# Tuning a minibinder against a bacterial Cro/Cl family regulator

The surface this minibinder covers is built largely from loops, with contributions from strands and short stretches of helix. It offers aromatic and aliphatic side chains to pack against, backbone groups to hydrogen-bond with, and a scattering of charges. It belongs to a bacterial protein annotated as a Cro/Cl family transcriptional regulator.

Target sequence: MASPSADPFLRATAVFDHDHPRVAALARELGGGDAEAVARRMFEWVRDRIPHTGDAGHDAVTCAASEVLATGTGFCYAKSHLLVALLRGAGVRAGVCYQRLSIGEGRFLLHGLAAVELPTYGWYRADPRGNGFGIDAQFTPPREQLAHETRMPGEWDSRLVFPDPLPAVEGALRRCRGVRELSSAWPDLELPPRGGTGDGTRTAPATA

The starting binder, a helical protein of 79 residues: SEEELERLKRRQAELFKRAKEIGLLREIRPAGPTGVNVAEKLKRHLKKLKDPEKRKLLEEIIKVQERVDRLNKELRRRQ

Here is the predicted structure of the unmutated complex.
Amino acid sequence: MASPSADPFLRATAVFDHDHPRVAALARELGGGDAEAVARRMFEWVRDRIPHTGDAGHDAVTCAASEVLATGTGFCYAKSHLLVALLRGAGVRAGVCYQRLSIGEGRFLLHGLAAVELPTYGWYRADPRGNGFGIDAQFTPPREQLAHETRMPGEWDSRLVFPDPLPAVEGALRRCRGVRELSSAWPDLELPPRGGTGDGTRTAPATA
Amino acid sequence: SEEELERLKRRQAELFKRAKEIGLLREIRPAGPTGVNVAEKLKRHLKKLKDPEKRKLLEEIIKVQERVDRLNKELRRRQ
């Protein structure tokens, strides 16, 4: 039987460090039962129990799942990293996805979220960013309900699932010493990233 | 305090509901993807907004956001 470490969507990594004792313990606490039930519990836990760094006015920039648990804070990227780590720790295939969102005045950033492979629906995106004013992210398969809609010129929504964070995202999170530095140059990518795996929705590229 | 933060969060949810009903959310991204400098960004949008009902609601949203920001700073400093 192949080891989970051979599957890029199940393996532990430095970022998705589900072999860390605290991450493993939480995955066991929230695990058990079918994959959809596990994914719902883990999604809701991360969405509700880890404050969003910006919303809470925290200053720490986190990246790895264990770091998020230890500090109790994360931006959308790091919260998604924790969700992916918990899912993988429970034997459920998971990765990250990205959107490009306008923040006004011609500026953009990448928004990070998670995707989980569900037995009935295939890849399903779950956005644990955190709810609040104007945001109502939910786990409602087969229908997705993400934190943000893409509706402004220059935005994009990619359904490709990546087994590791984009280098630009991980780099920014590791390099920045605090929110002030990160917020001066959010990670951005003008065109959708390549190299991910397919989605649960069959949509051919318009000009492919 | 933690109790005051919870009351402010409930007030934000009420304001979000009204903002959605009157179409304000189509014109702004209230929380912002980052949660950083939200009040400042909303104030810039307020300068461009003409509808009196939307302006009044956005002013209240900004007021509550500023209180949340101040309280978060106080709670962070104590911890």

All structures and outcomes here are computational predictions, and none has been measured.

In the starting model, binder Q12 and F16 in helix 1 lie against target F133. Helix 2 passes target R151, F133 and R129, and the loop after it packs on target L101, F75, W186 and their neighbors. Binder R44 in helix 3 pairs with target E105, while N72 and R76 in helix 4 meet target residues 55 to 58. Every mutation is made in the binder, and each mutant is compared with the current lead, the best design up to that point.

## 1. V36Y and K41R

This pair is disfavored by the calculation. In the binder's loop, V36 packs on target F75 and W186. Tyrosine keeps F75, reaches target G54 and V179 and hydrogen-bonds to the backbone of H58, but gives up W186. In helix 3, K41 only grazes target I103, and arginine finds no steady partner. Losing the tryptophan may outweigh the new contacts, although the two mutations cannot be separated.

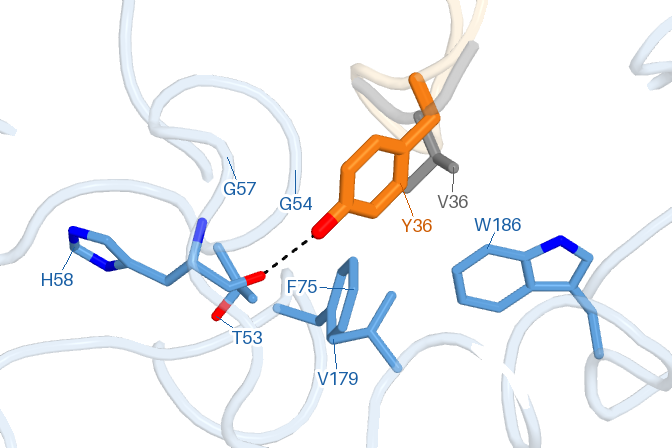
V36Y near target H58, F75, V179 and W186, with the old side chain in gray, the new one in orange and target residues in blue. In every panel, a dashed line is a polar contact in that particular model; some don't hold up in repeat predictions, and the text doesn't count them.

## 2. G32P and R76K

The calculation disfavors this mutant. G32, at the end of binder helix 2, makes a backbone hydrogen bond to target R129, which disappears with proline, perhaps because the ring restricts the backbone. In helix 4, lysine still packs on target H58 but lacks arginine's hydrogen bond to the G57 backbone. Binder V36 also leaves target W186. Either mutation could be responsible.

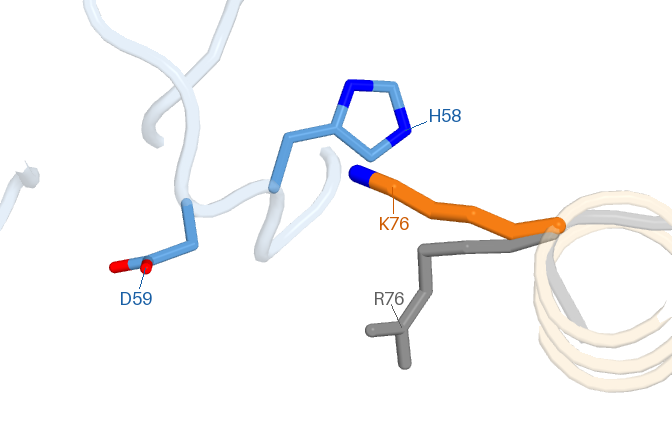
R76K beside target H58 and D59, with the old binder laid onto the new pose.

## 3. R29K

On its own, R29K is disfavored. R29, in binder helix 2, forms a salt bridge with target E155 and a hydrogen bond to the E149 backbone, despite the like charge of target R151 nearby. Lysine holds no steady contact. Elsewhere, binder L42 gains target F133, while A31 loses target I135 and V36 loses W186. Charge alone seems insufficient here: arginine's broad guanidinium group can probably span partners that lysine's amine cannot.

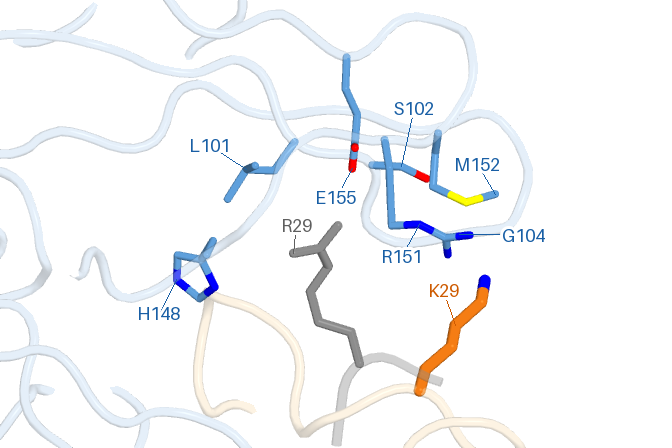
R29K with target R151, M152 and E155 among the surrounding residues.

## 4. I28V and P30A

Together, these helix 2 mutations are strongly disfavored, and the mutant has no reliably predicted position on the target. In the current lead, the backbone of I28 hydrogen-bonds to target R151, and P30 just brushes target F133 and G134. Valine could in principle make the same backbone bond, so the contacts do not explain the result.

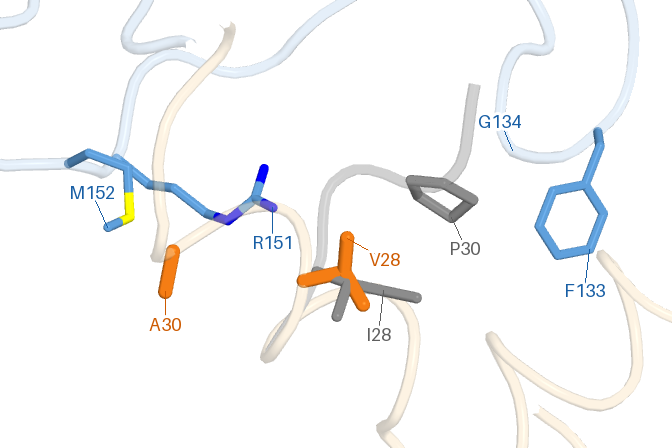
I28V and P30A laid onto the earlier design's pose, near target F133, G134, R151 and M152.

## 5. A31R and P33K

The calculation strongly disfavors this pair and cannot place the binder with confidence. Binder A31 packs on target F133 and I135. P33, at the start of the loop, sits among target L101, I103, L109 and H148, with its backbone bonded to R129. Both mutations bring long, charged side chains to largely nonpolar surroundings, where shedding water is likely to be costly.

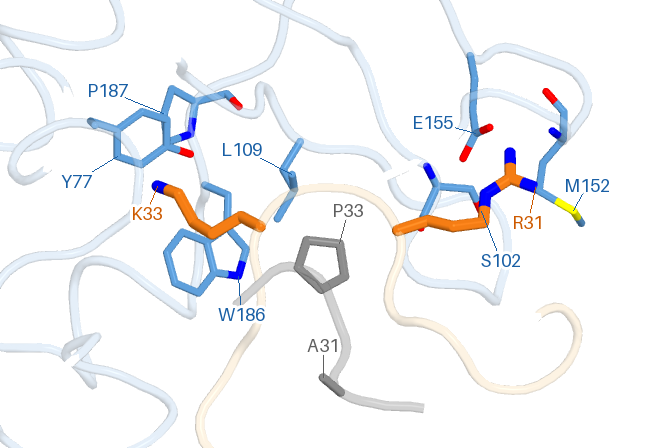
P33K and A31R laid onto the earlier design's pose, with target Y77, L109, M152 and W186 among the residues drawn.

## 6. P30S and V36L

This combination is also heavily disfavored, with no trustworthy model of the complex. Serine replaces a proline that hardly meets the target, but whose rigidity may shape binder helix 2. Leucine stays hydrophobic yet branches farther from the backbone than valine, and may fit differently against target F75 and W186. Neither explanation is tested separately.

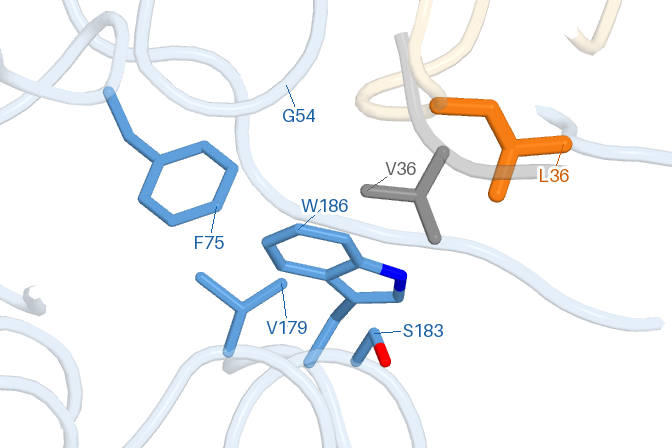
V36L near target G54, F75, V179, S183 and W186.

## 7. R44Q and R76T

Replacing both arginines is strongly disfavored by the calculation, leaving the binder's placement uncertain. Neutral glutamine cannot reproduce the salt bridge from binder R44 to target E105. Threonine is probably too short to do the work of R76, which packs on target H58 and bonds to the G57 backbone. The mutant may therefore lose its hold in helices 3 and 4 at once.

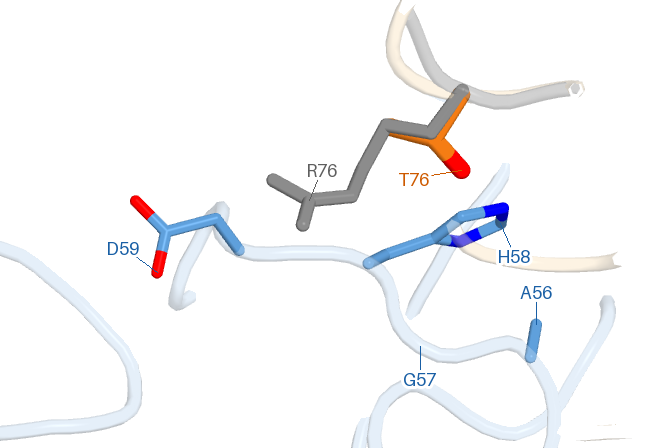
R76T laid onto the earlier design's pose, beside target A56, G57, H58 and D59.

## 8. T34I

The calculation disfavors T34I. This binder loop residue packs on target W186, and isoleucine keeps that contact while adding target L109. The backbone of binder P33 also gains a hydrogen bond to target H52. However, binder V36 loses W186, and N72 loses its bond to the backbone of target D55. The extra bulk may shift the binder enough to cost more than it gains.

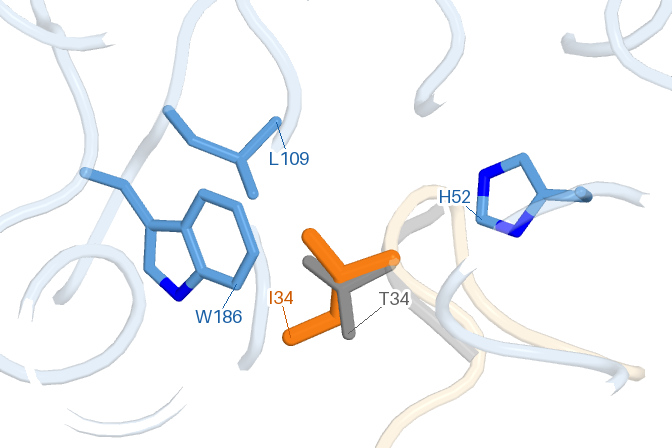
T34I with target H52, L109 and W186.

## 9. L25Q and I61Y

This mutant is disfavored by a wide margin, and no dependable pose emerges. L25 in binder helix 2 bonds to target R151 through its backbone, while I61 in helix 4 has no steady target contact. Neither side chain has an obvious interface role to lose. One possibility is that a polar glutamine or a bulky tyrosine disturbs the packing between the binder's own helices.

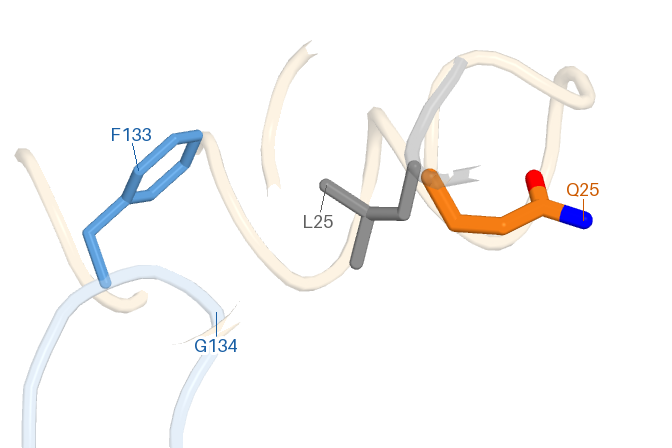
L25Q laid onto the earlier design's pose, near target F133 and G134.

## 10. Q12R and A31Y

The calculation strongly favors this pair, which becomes the current lead. In binder helix 1, arginine packs on target F133 as glutamine did. In helix 2, tyrosine keeps alanine's contact with F133, drops target I135 and adds a hydrogen bond to the F133 backbone. Binder P30 now lies against target S102, I103 and G104, while P33 loses target L101 and H148.

Arginine and tyrosine both have flat groups suited to an aromatic ring, so better coverage of F133 is a plausible explanation. The credit belongs to the pair, since neither mutation is made alone.

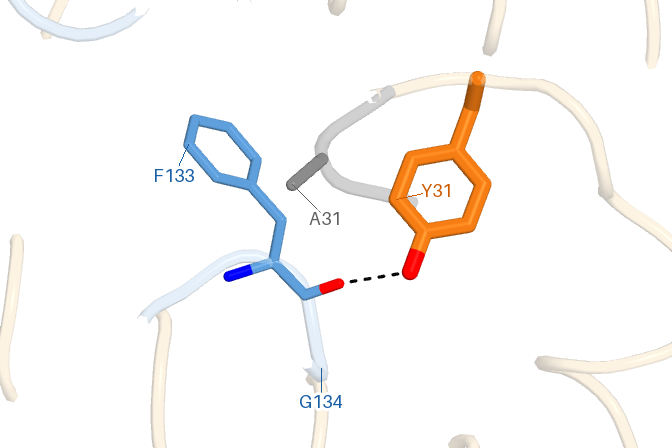
A31Y beside target F133 and G134, with the old binder laid onto the new pose.

## 11. R12Y and V38I

Against the new lead, these mutations are disfavored. Tyrosine at binder position 12 still packs on target F133, but in helix 3 isoleucine loses the contact that V38 makes with that ring. Binder Y31 loses its hydrogen bond to F133, and P30 leaves target S102 and G104, although V36 gains target V179. The side chains around F133 may need to fit one another as well as the target.

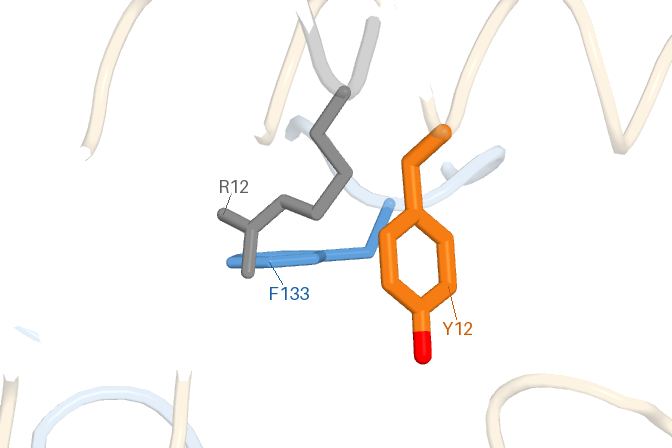
R12Y next to target F133.

## 12. F16L

F16L is favored by the calculation and is carried forward. In binder helix 1, phenylalanine packs on target F133 and G134, whereas leucine touches only F133. Binder I28 joins the packing on that ring, and P33 regains target L101 and H148. In exchange, P30 loses target S102 and G104, and Y31 loses its hydrogen bond to F133, so that bond is evidently dispensable. The smaller side chain may let the binder settle more comfortably around the ring.

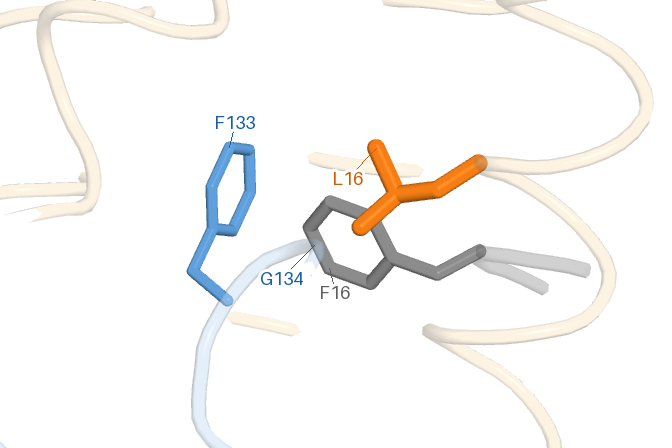
F16L beside target F133 and G134.

## 13. G32F

The calculation favors G32F, and it joins the current lead. Phenylalanine keeps glycine's backbone hydrogen bond to target R129 and adds a side chain that packs on F133. Binder Q65 also reaches F133, while I28, L42 and I61 lose contact with it. The new ring appears to take over from those aliphatic side chains, and an aromatic partner for F133 may account for the gain in predicted binding.

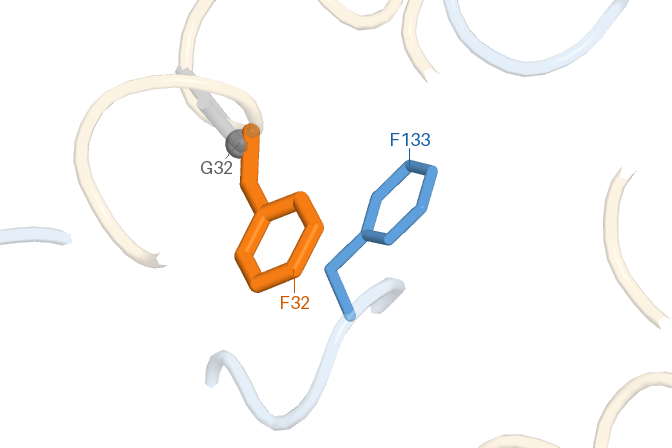
G32F next to target F133.

## 14. P33F and T34A

This pair of loop mutations is disfavored. Like proline, binder F33 packs on target L101 and H148 and bonds to R129 through its backbone. A34 still touches target W186. With the partners unchanged, the contacts offer no explanation, though the loop may miss proline's rigidity or threonine's larger surface.

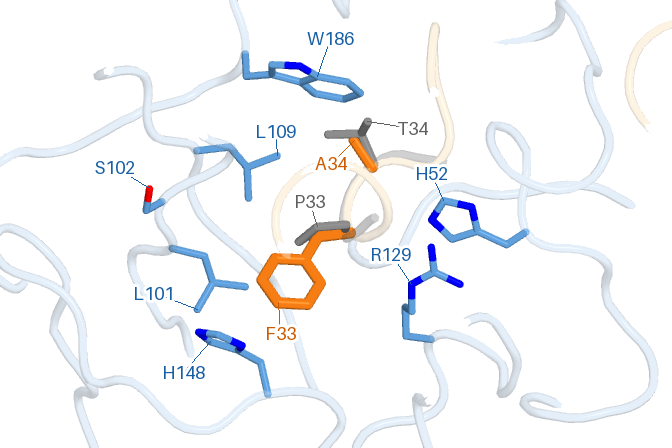
P33F and T34A near target L101, R129, H148 and W186.

## 15. P30E

The calculation is essentially indifferent to P30E, so the current lead keeps its proline. P30 in binder helix 2 packs on target I103. Glutamate retains that contact, adds target G104 and hydrogen-bonds to S102. The bond may only repay the cost of taking a carboxylate partly out of water. In this lead, at least, position 30 does not require proline.

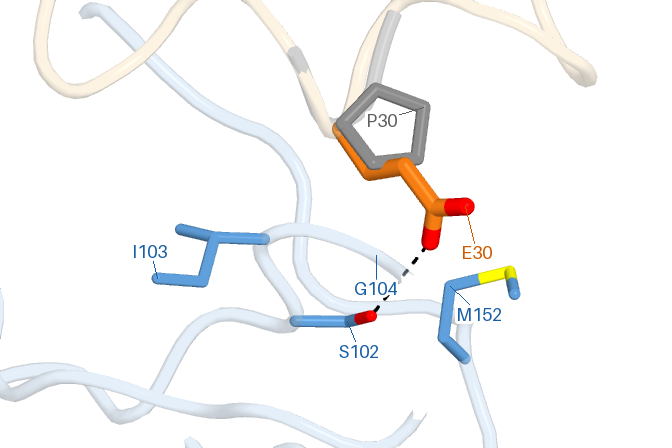
P30E with target S102, I103, G104 and M152.

## 16. R12L and R29Y

These two are disfavored by the calculation. Leucine at binder position 12 still packs on target F133, but binder V38 and Q65 lose the ring. In the current lead, R29 only skims target E149 and R151, and tyrosine makes similarly faint contact, extending to M152 and E155. Thinner packing around F133 is a possible cause, but it cannot be assigned to either mutation.

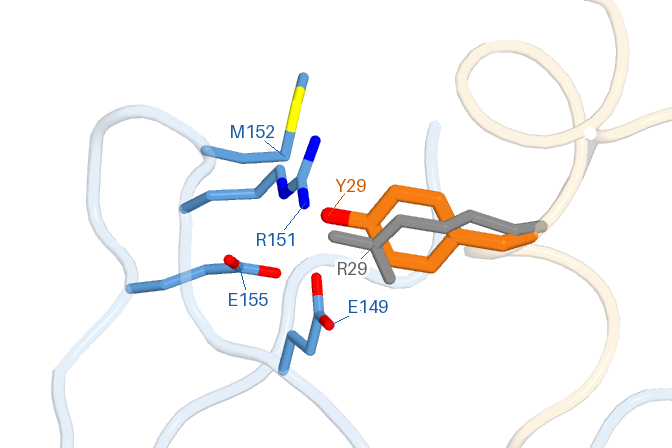
R29Y near target E149, R151, M152 and E155.

## 17. R29Y and Y31N

The calculation strongly disfavors this helix 2 pair and finds no convincing pose. In the current lead both residues touch the target only lightly, R29 at E149 and R151, and Y31 at I103 and G104. Because the previous mutant keeps a pose with R29Y, suspicion falls on Y31N, though those mutants also differ at position 12. The tyrosine may support the binder's shape in a way its target contacts do not reveal.

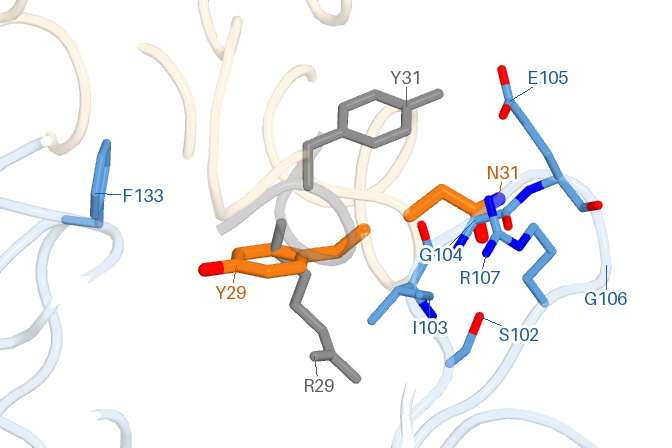
R29Y and Y31N laid onto the earlier design's pose, near target residues 102 to 107 and F133.

## 18. F32Y

F32Y is neither favored nor disfavored, and the current lead retains phenylalanine. Tyrosine packs on target F133, G134 and I135 but lacks the backbone hydrogen bond to R129. Binder I28, L42 and I61 return to F133. These gains and losses may cancel, and the tie suggests that the aromatic ring is what counts at position 32.

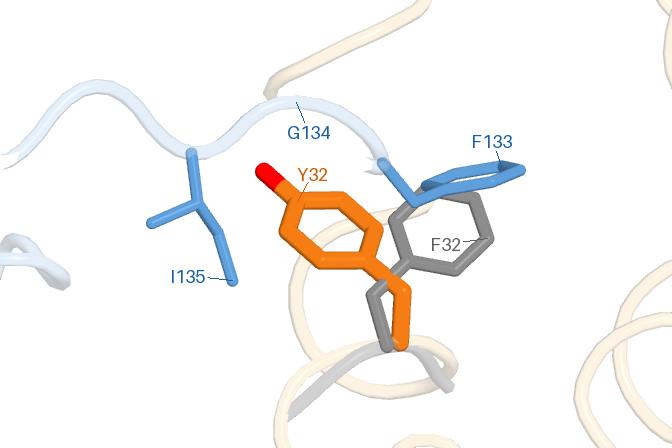
F32Y beside target F133, G134 and I135.

## The resulting design

The best design overall comes from mutant 13 and carries Q12R, F16L, A31Y and G32F. The calculation strongly favors it over the starting binder and models its interface with confidence.

Final sequence: SEEELERLKRRRAELLKRAKEIGLLREIRPYFPTGVNVAEKLKRHLKKLKDPEKRKLLEEIIKVQERVDRLNKELRRRQ

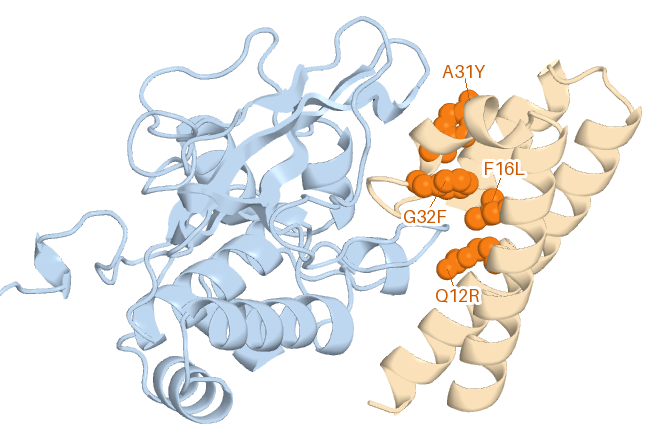
The whole final complex, with the target in pale blue, the binder in pale orange and side chains that differ from the start as orange spheres.

## What this target wants from a binder

The predictions favor a well-fitted enclosure for target F133, formed here by binder R12, L16, F32, V38 and Q65. They prefer leucine to phenylalanine at 16 and an aromatic ring to glycine at 32, where phenylalanine and tyrosine do equally well. R12 and Y31 are favored as a pair, even though Y31 ends up with little direct contact.

In the binder's loop, the predictions favor compact residues: P33 against target L101 and H148 with its backbone bonded to R129, T34 against W186, and V36 against F75, V179 and W186. Position 30, beside target I103, accepts proline or glutamate. The polar contacts worth preserving are binder R44 with target E105, N72 with the D55 backbone, and R76 with the G57 backbone and H58, although none is tested alone.

The calculation advises against isoleucine at 34 and, in the starting design, lysine at 29. With less certainty, because the evidence comes from paired mutations, it also discourages charged residues at 31 and 33, asparagine at 31, proline at 32, larger side chains at 36 and 38, and shortening the arginines at 44 and 76. Added contacts alone do not ensure better predicted binding, so each mutation has to be judged by what it displaces too.